The target is an HTH araC/xylS-type domain-containing protein from an Opitutae bacterium.

Target sequence: MVGIIGTVRPYGDGELKWERDDEIGRAVSFIRKNFRKELAIADLIKVSRLNHRKLHRGFVELFGVAPMQFITRTRIEAACDDLLTTSKKLSDIAKENGFYDQSSFTQHFRRQMGITPLKYRKQKGFNYLNYFI

Starting nanobody, numbered sequentially along its chain: QVQLQESGGGLVQAGGSLRLSCAASRSTKFLWRMNWYRQPPGMQRELVATINFLGRTNYADSVKGRFTISRDRARNTVYLQMNSLKPEDTGVYYCNAERLKPGGGGLEDYWGQGTQVTVSS

This is the structural model for those sequences.
Amino acid sequence: MVGIIGTVRPYGDGELKWERDDEIGRAVSFIRKNFRKELAIADLIKVSRLNHRKLHRGFVELFGVAPMQFITRTRIEAACDDLLTTSKKLSDIAKENGFYDQSSFTQHFRRQMGITPLKYRKQKGFNYLNYFI
Amino acid sequence: QVQLQESGGGLVQAGGSLRLSCAASRSTKFLWRMNWYRQPPGMQRELVATINFLGRTNYADSVKGRFTISRDRARNTVYLQMNSLKPEDTGVYYCNAERLKPGGGGLEDYWGQGTQVTVSS
Repeated sequence: MVGIIGTVRPYGDGELKWERDDEIGRAVSFIRKNFRKELAIADLIKVSRLNHRKLHRGFVELFGVAPMQFITRTRIEAACDDLLTTSKKLSDIAKENGFYDQSSFTQHFRRQMGITPLKYRKQKGFNYLNYFI
Repeated sequence: QVQLQESGGGLVQAGGSLRLSCAASRSTKFLWRMNWYRQPPGMQRELVATINFLGRTNYADSVKGRFTISRDRARNTVYLQMNSLKPEDTGVYYCNAERLKPGGGGLEDYWGQGTQVTVSS
């Protein structure tokens, strides 16, 4: 395989788009646009036109997680972006990514990642200050 | 278990371009963050570019505007398009895949073997 994907660019406006064009794809797209705000399963049911059972089954089959877990993981992934690319305080990252406070953020992050947000930043991030010395 | 294989490295003149590929042995199209790291000669490994499972990308300041990370979900492959290459871009480039375990309980973290990029003046 020559490894060429040809400059397939998700989109030029910086918005992330999900590639599926079906009921689950609509739910994922809605989560991607709104995860920083409060979200309820009812919102996903509405936009997907699936009932709760079909929505749950679809997420588990495709992603291996329930819809609310997917929302939490989306928030964690966005927080990882901030941890990797900025020096923002953990409290700011938490609130900006839809967590109630830093304590809740750290608890969810540790549960999902197995390490603290600070440790993730130090081990995985752009080591901006250290690498330029 | 995921195995990652980088390819596309080589020798190139300053100002040239290379495209690195990272093929995964199984599906990484969902719930995976994919990263490119590089290790310059005699230096520590540094994060170059990242693409999260939703497709958001981020870059080290030293490569912004010159490098582009992208993903082909159907082929389970991640790319690093490197343009306007400079001698300081010389190093071993590593692909790294991260996934939050289904059901929680930790991070799956996998590394490729690396591919050499050499930029001559």

All structures and effects on binding here are computed predictions, not measurements.

## Candidate 1

What does Phe53His/Glu98Trp do to affinity for the target?

Prediction: It lowers it.

In the starting binder, Phe53 rests against target Phe70, Arg73, Thr74 and Glu77, while Glu98 hydrogen-bonds to target Tyr120 and forms a salt bridge with Lys124. The candidate cannot be placed reliably, so lost nonpolar surface and lost charge pairing are only possible explanations. The starting sequence remains the working design.

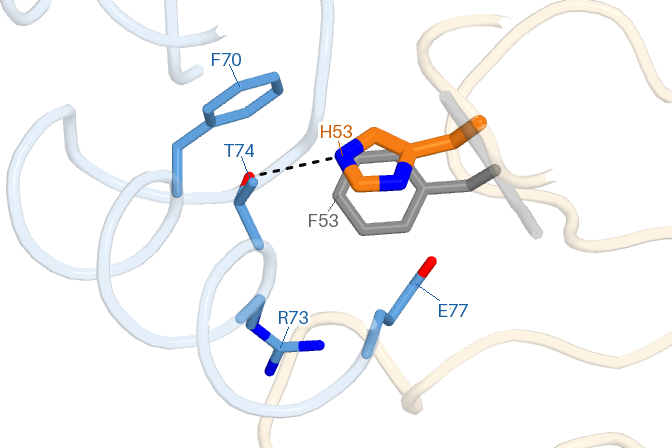
Phe53His beside target Phe70, Arg73, Thr74 and Glu77, with the old side chain gray, the new one orange and target residues blue. Dashes in these pictures mark polar contacts in a single prediction; only those that persist from model to model count as bonds in the text.

## Candidate 2

How would you describe the impact of Phe53Tyr/Leu54Ile on binding?

Prediction: Negligible, most likely.

Binder Tyr53 still meets target Glu77 but trades its other packing for a hydrogen bond to Thr74. Binder position 54 exchanges packing against target Arg32 and Thr74 for a backbone hydrogen bond with Leu16. These trades may cancel out, and neither change is kept.

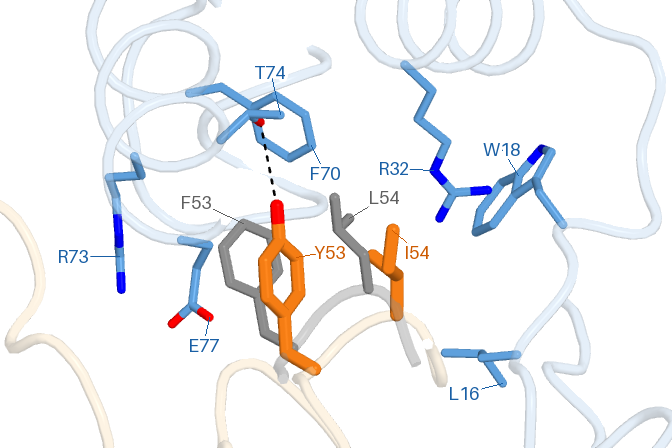
Phe53Tyr/Leu54Ile with target Leu16, Arg32, Phe70, Thr74 and Glu77.

## Candidate 3

In short, what is the expected effect of Asn52Arg/Arg56Ile?

Prediction: Expected to diminish binding.

Binder Asn52 hydrogen-bonds to target Asp81, and binder Arg56 lies near the similarly charged target Arg36. Removing that repulsion should help, so the long arginine may fit poorly at 52, but there is no dependable structure to check. The working design stands.

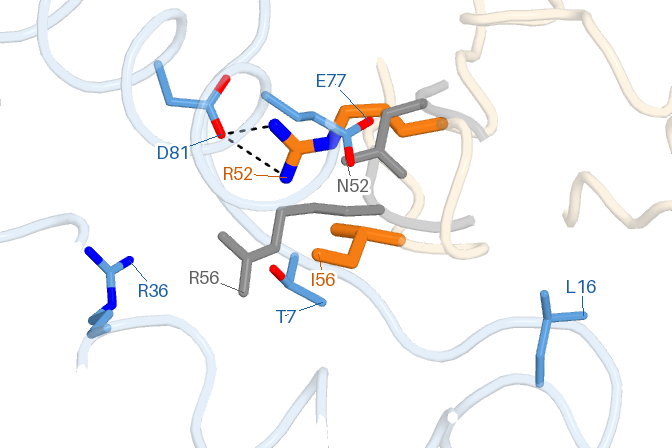
Asn52Arg/Arg56Ile with target Arg36, Glu77 and Asp81.

## Candidate 4

Is Trp32Gln/Lys101Pro a poorer or a better binder than the working design?

Prediction: A far better binder.

Binder Trp32 has no consistent partner, whereas Gln32 touches and hydrogen-bonds to target Glu77. Binder Pro101 loses a backbone hydrogen bond to target Arg73 but may stiffen the CDR3 loop. The binder shifts, bringing its Leu107 against target Tyr120. Either change could be responsible, and both are carried forward.

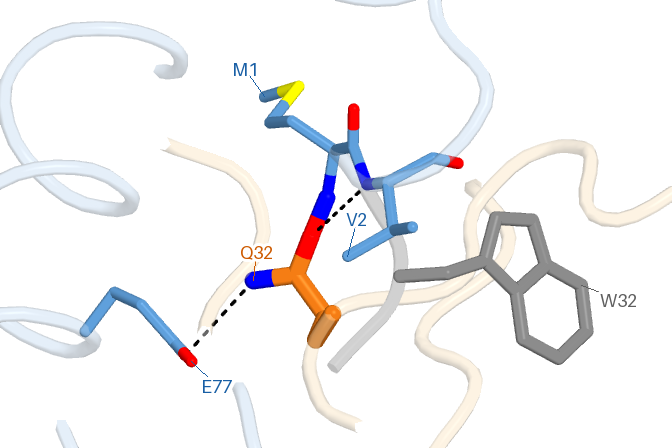
Trp32Gln with target Met1, Val2 and Glu77.

## Candidate 5

What's the binding verdict on Phe53Leu/Leu107Ile/Asp109Ser?

Prediction: Unfavorable, with much weaker binding.

In the working design, Phe53 contacts target Glu77, Leu107 lies against target Met113 and Tyr120, and Asp109 pairs with target Lys124. Serine removes that charge, and the other changes reshape nonpolar contacts. With no reliable placement, the cause stays open. None is kept.

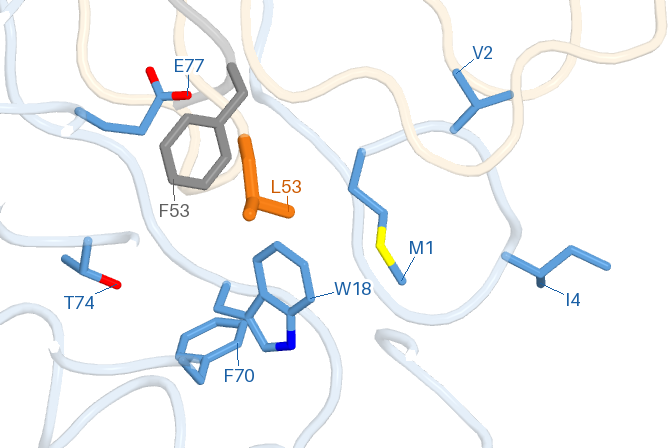
Phe53Leu with target Trp18, Phe70, Thr74 and Glu77.

## Candidate 6

How does Leu31Trp/Asn52Val/Leu54Ile affect affinity?

Prediction: Affinity decreases sharply.

Binder Val52 touches target Glu77 but cannot make asparagine's hydrogen bond to Asp81. Binder Ile54 adds packing against target Phe70 and Thr74 while losing the backbone bond to Leu16. Binder position 31 has no stable contact either way. A nonpolar valine beside acidic residues is a plausible cost, though it is not tested alone. The candidate is dropped.

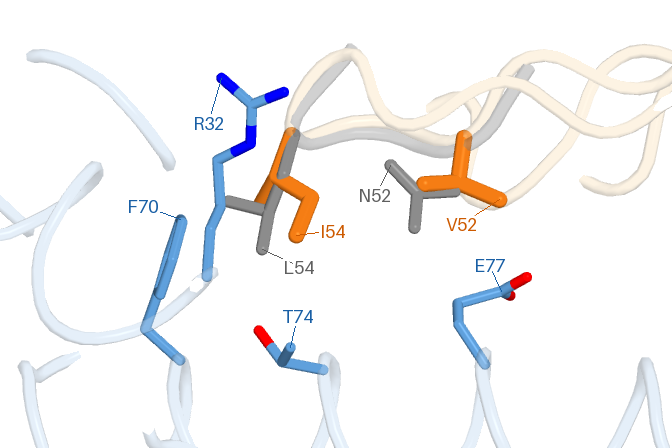
Asn52Val/Leu54Ile with target Arg32, Phe70, Thr74 and Glu77, the old binder overlaid on the new pose.

## Candidate 7

What does Gln32Phe/Arg56Ile/Arg99Ile do to affinity?

Prediction: It raises it.

Binder Phe32 gives up the hydrogen bond to target Glu77 but extends its packing to Ile76 and Met113. Binder Ile56 removes the positive charge near target Arg36 and leans on Arg32, while binder position 99 still has no steady partner. Better nonpolar coverage and less repulsion may both contribute. All three changes join the working design.

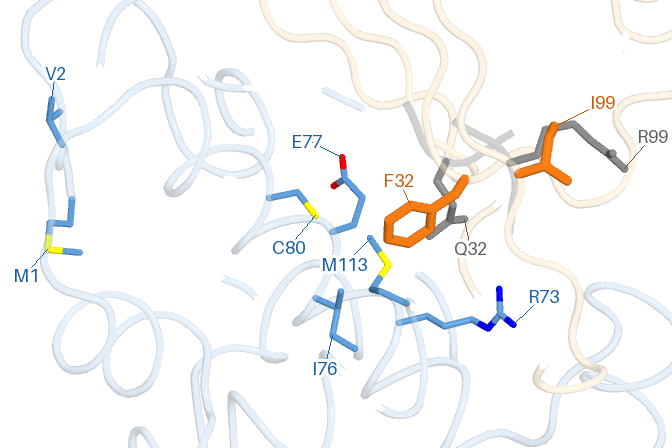
Gln32Phe/Arg99Ile with target Ile76, Glu77, Cys80 and Met113.

## Candidate 8

How would you describe the impact of Phe53Ser/Leu100Trp on binding?

Prediction: Strongly negative, most likely.

Binder Ser53 hydrogen-bonds to target Glu77 but abandons Phe70, Arg73 and Thr74. Binder Trp100 reaches target Ile76 and loses the backbone bond to Arg73. Meanwhile, the binder's Phe32 leaves Ile76 and its Arg33 leaves Glu77. The new contacts apparently cannot replace the old, and the working design stays.

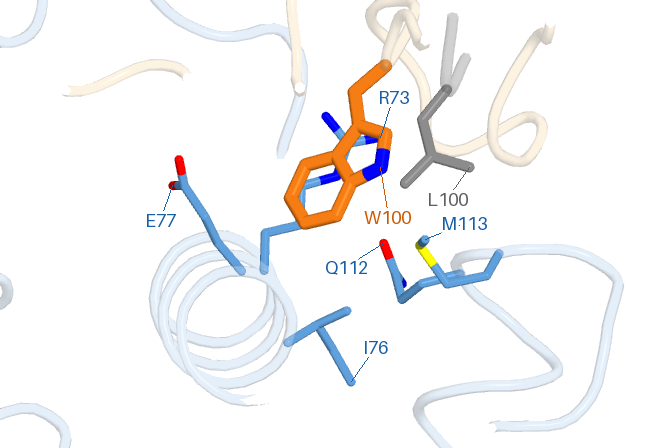
Leu100Trp with target Arg73, Ile76 and Met113.

## Candidate 9

Briefly, what is the expected effect of Phe53Asn/Asn58Trp/Pro102Gln?

Prediction: Expected to diminish binding greatly.

Binder Asn53 retains none of phenylalanine's packing. Binder Trp58 gains target Thr85 and Phe126, and binder Gln102 swaps contact with target Gly64 for a hydrogen bond to Phe63's backbone. Losing the ring at 53 may outweigh these gains, especially as binder Arg33 again parts from target Glu77. Nothing is carried forward.

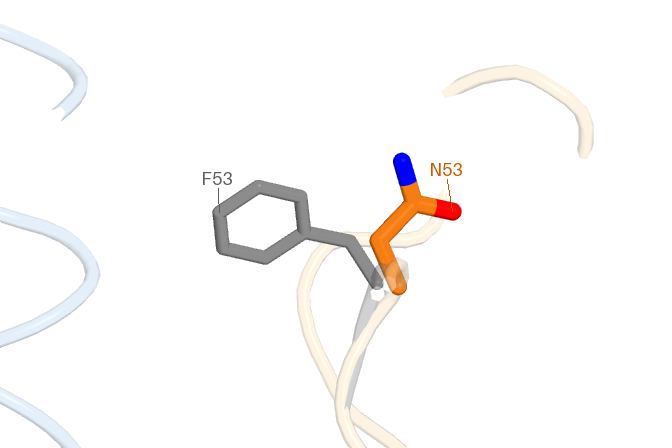
Phe53Asn, with the old binder overlaid on the new pose and no target residue near enough to draw.

## Candidate 10

Is Gly55Arg/Leu100Phe a poorer or a better binder than the working design?

Prediction: A far poorer binder.

Where binder Gly55 only grazes target Leu16, Arg55 packs against it and forms a salt bridge with Asp13. Binder Phe100 trades target Met113 for Gln112. Backbone hydrogen bonds disappear between binder positions 100 and 101 and target Arg73, and between binder Leu107 and Met113. This suggests that CDR3 is unseated. Both changes are discarded.

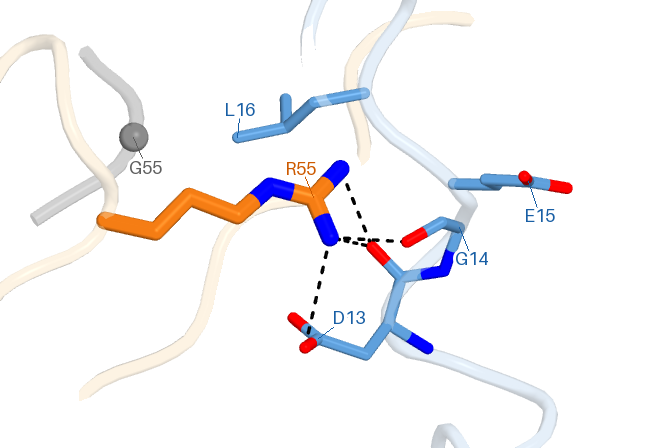
Gly55Arg with target Asp13, Gly14, Glu15 and Leu16.

## Candidate 11

What's the binding verdict on Ile56Val/Leu107Trp/Asp109Gly?

Prediction: Unfavorable, with much weaker binding.

Binder Val56 scarcely reaches target Arg32, and binder Trp107 exchanges target Tyr120 for Phe126. Target Lys124 loses its salt bridges to binder positions 109 and 98, along with its hydrogen bond to binder Asn96. The collapse of this polar cluster probably contributes. The working design is unchanged.

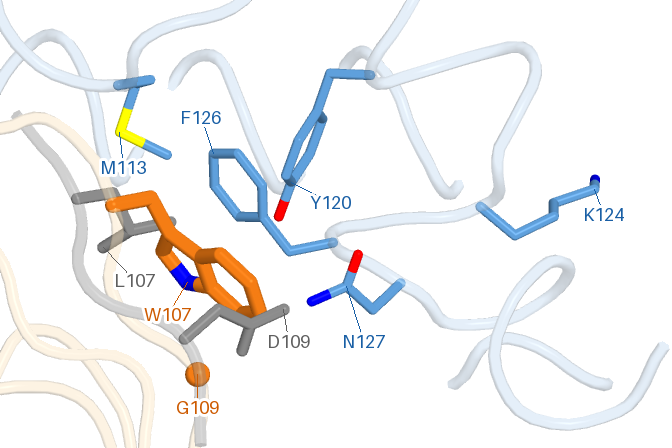
Leu107Trp/Asp109Gly with target Met113, Tyr120, Lys124 and Phe126.

## Candidate 12

How does Ile56Val/Leu107Val affect affinity?

Prediction: Affinity decreases sharply.

Each side chain loses just one carbon. Yet binder Val56 no longer holds against target Arg32, and binder Val107 keeps target Met113 but misses Tyr120. Reach seems to matter at one or both sites, and the longer residues stay.

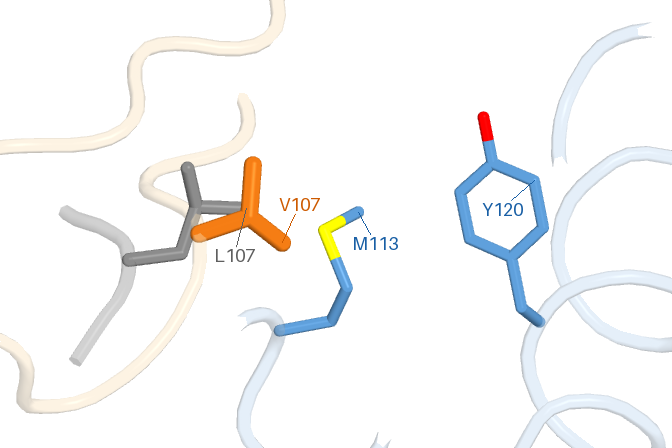
Leu107Val with target Met113 and Tyr120.

## Candidate 13

What does Arg33Tyr/Asn58Arg do to affinity?

Prediction: It lowers it greatly.

Binder Arg33 forms salt bridges with target Glu77 and Asp81, whereas neutral Tyr33 only touches and hydrogen-bonds to Glu77. Binder Arg58 pairs with Asp81, which asparagine merely brushes, but a charge there apparently cannot stand in for the one at 33. This pair is set aside.

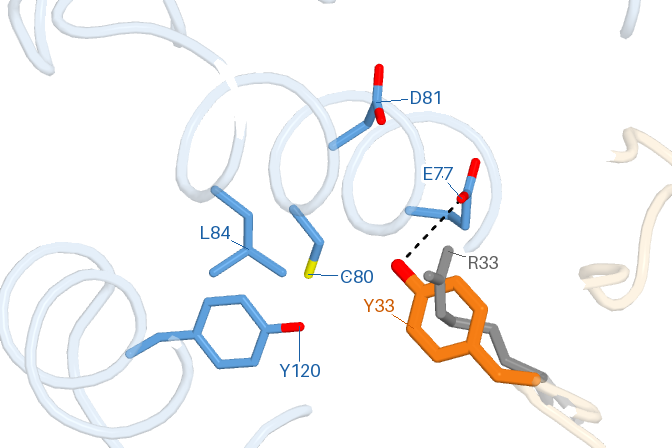
Arg33Tyr with target Glu77, Cys80 and Asp81.

## Candidate 14

How would you describe the impact of Gly106Leu/Leu107Phe/Asp109Glu on binding?

Prediction: Strongly negative, most likely.

Binder Glu109 preserves the salt bridge to target Lys124. Binder Phe107 still touches target Met113 but loses the backbone bond to it and the contact with Tyr120. Binder Leu106 gives up glycine's faint contact with target residues 112 to 114. Added bulk or lost flexibility may distort the loop. None is adopted.

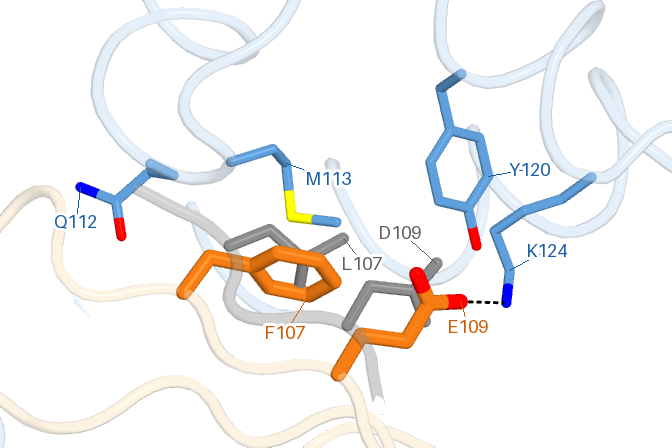
Leu107Phe/Asp109Glu with target Gln112, Met113, Tyr120 and Lys124.

## Candidate 15

In short, what is the expected effect of Phe30Tyr/Asn58Arg?

Prediction: Expected to enhance binding.

Binder Tyr30, like phenylalanine, only skims target Phe63 and Gly64. Binder Arg58 turns a marginal contact into salt bridges with target Glu77 and Asp81, this time with binder Arg33 in place. Reinforced charge pairing is a plausible explanation, although Tyr30 may also contribute. Both changes are kept.

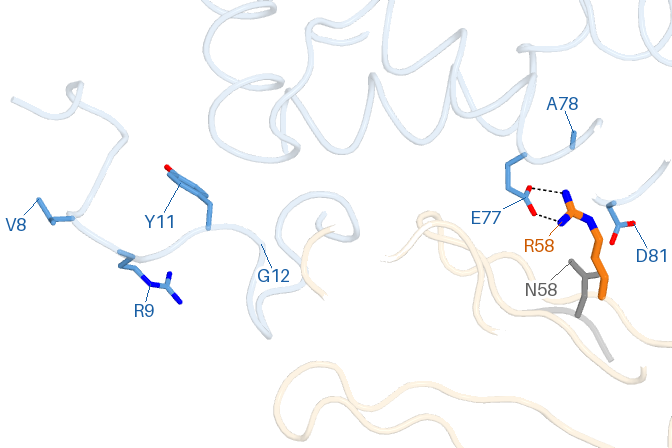
Asn58Arg with target Tyr11, Glu77, Ala78 and Asp81.

## What this target wants

Candidate 15 is the best design overall, predicted to bind far better than the start. It carries Phe30Tyr/Trp32Phe/Arg56Ile/Asn58Arg/Arg99Ile/Lys101Pro.

Final sequence: QVQLQESGGGLVQAGGSLRLSCAASRSTKYLFRMNWYRQPPGMQRELVATINFLGITRYADSVKGRFTISRDRARNTVYLQMNSLKPEDTGVYYCNAEILPPGGGGLEDYWGQGTQVTVSS

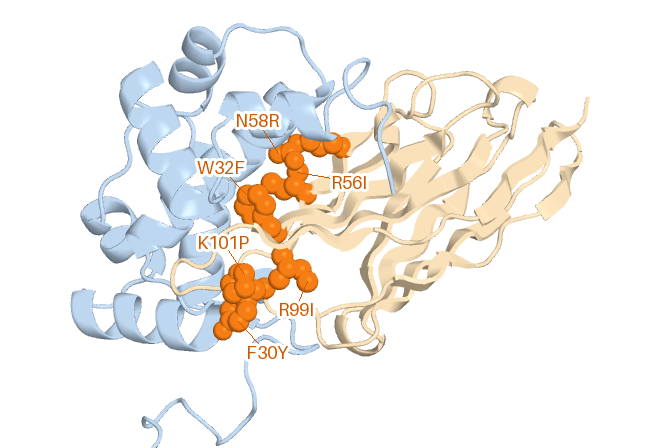
The whole final complex, with the target pale blue, the binder pale orange and side chains that differ from the start as orange spheres.

The predictions favor positive and polar side chains facing target Glu77 and Asp81: arginine at binder positions 33 and 58, and asparagine at 52. Target Lys124 calls for the opposite charge, supplied by binder Glu98 and Asp109 and supported by hydrogen bonds from binder Tyr37 and Asn96.

Around these charges, they favor well-fitted nonpolar groups. Binder Phe32 covers target Ile76 and Met113. Binder position 53 suits phenylalanine against target Phe70 and Thr74, with tyrosine apparently tolerated. Binder Ile56 reaches target Arg32. Leucines at binder positions 100 and 107 pack against target Met113 while preserving the backbone hydrogen bonds of CDR3.

The predictions argue against small or polar replacements for the six-membered ring at binder position 53, removing the charges at 33, 98 or 109, shortening 56 and 107 to valine, and placing aromatics at 100 or 107. Because every candidate combines changes, each of these single-position preferences is an inference.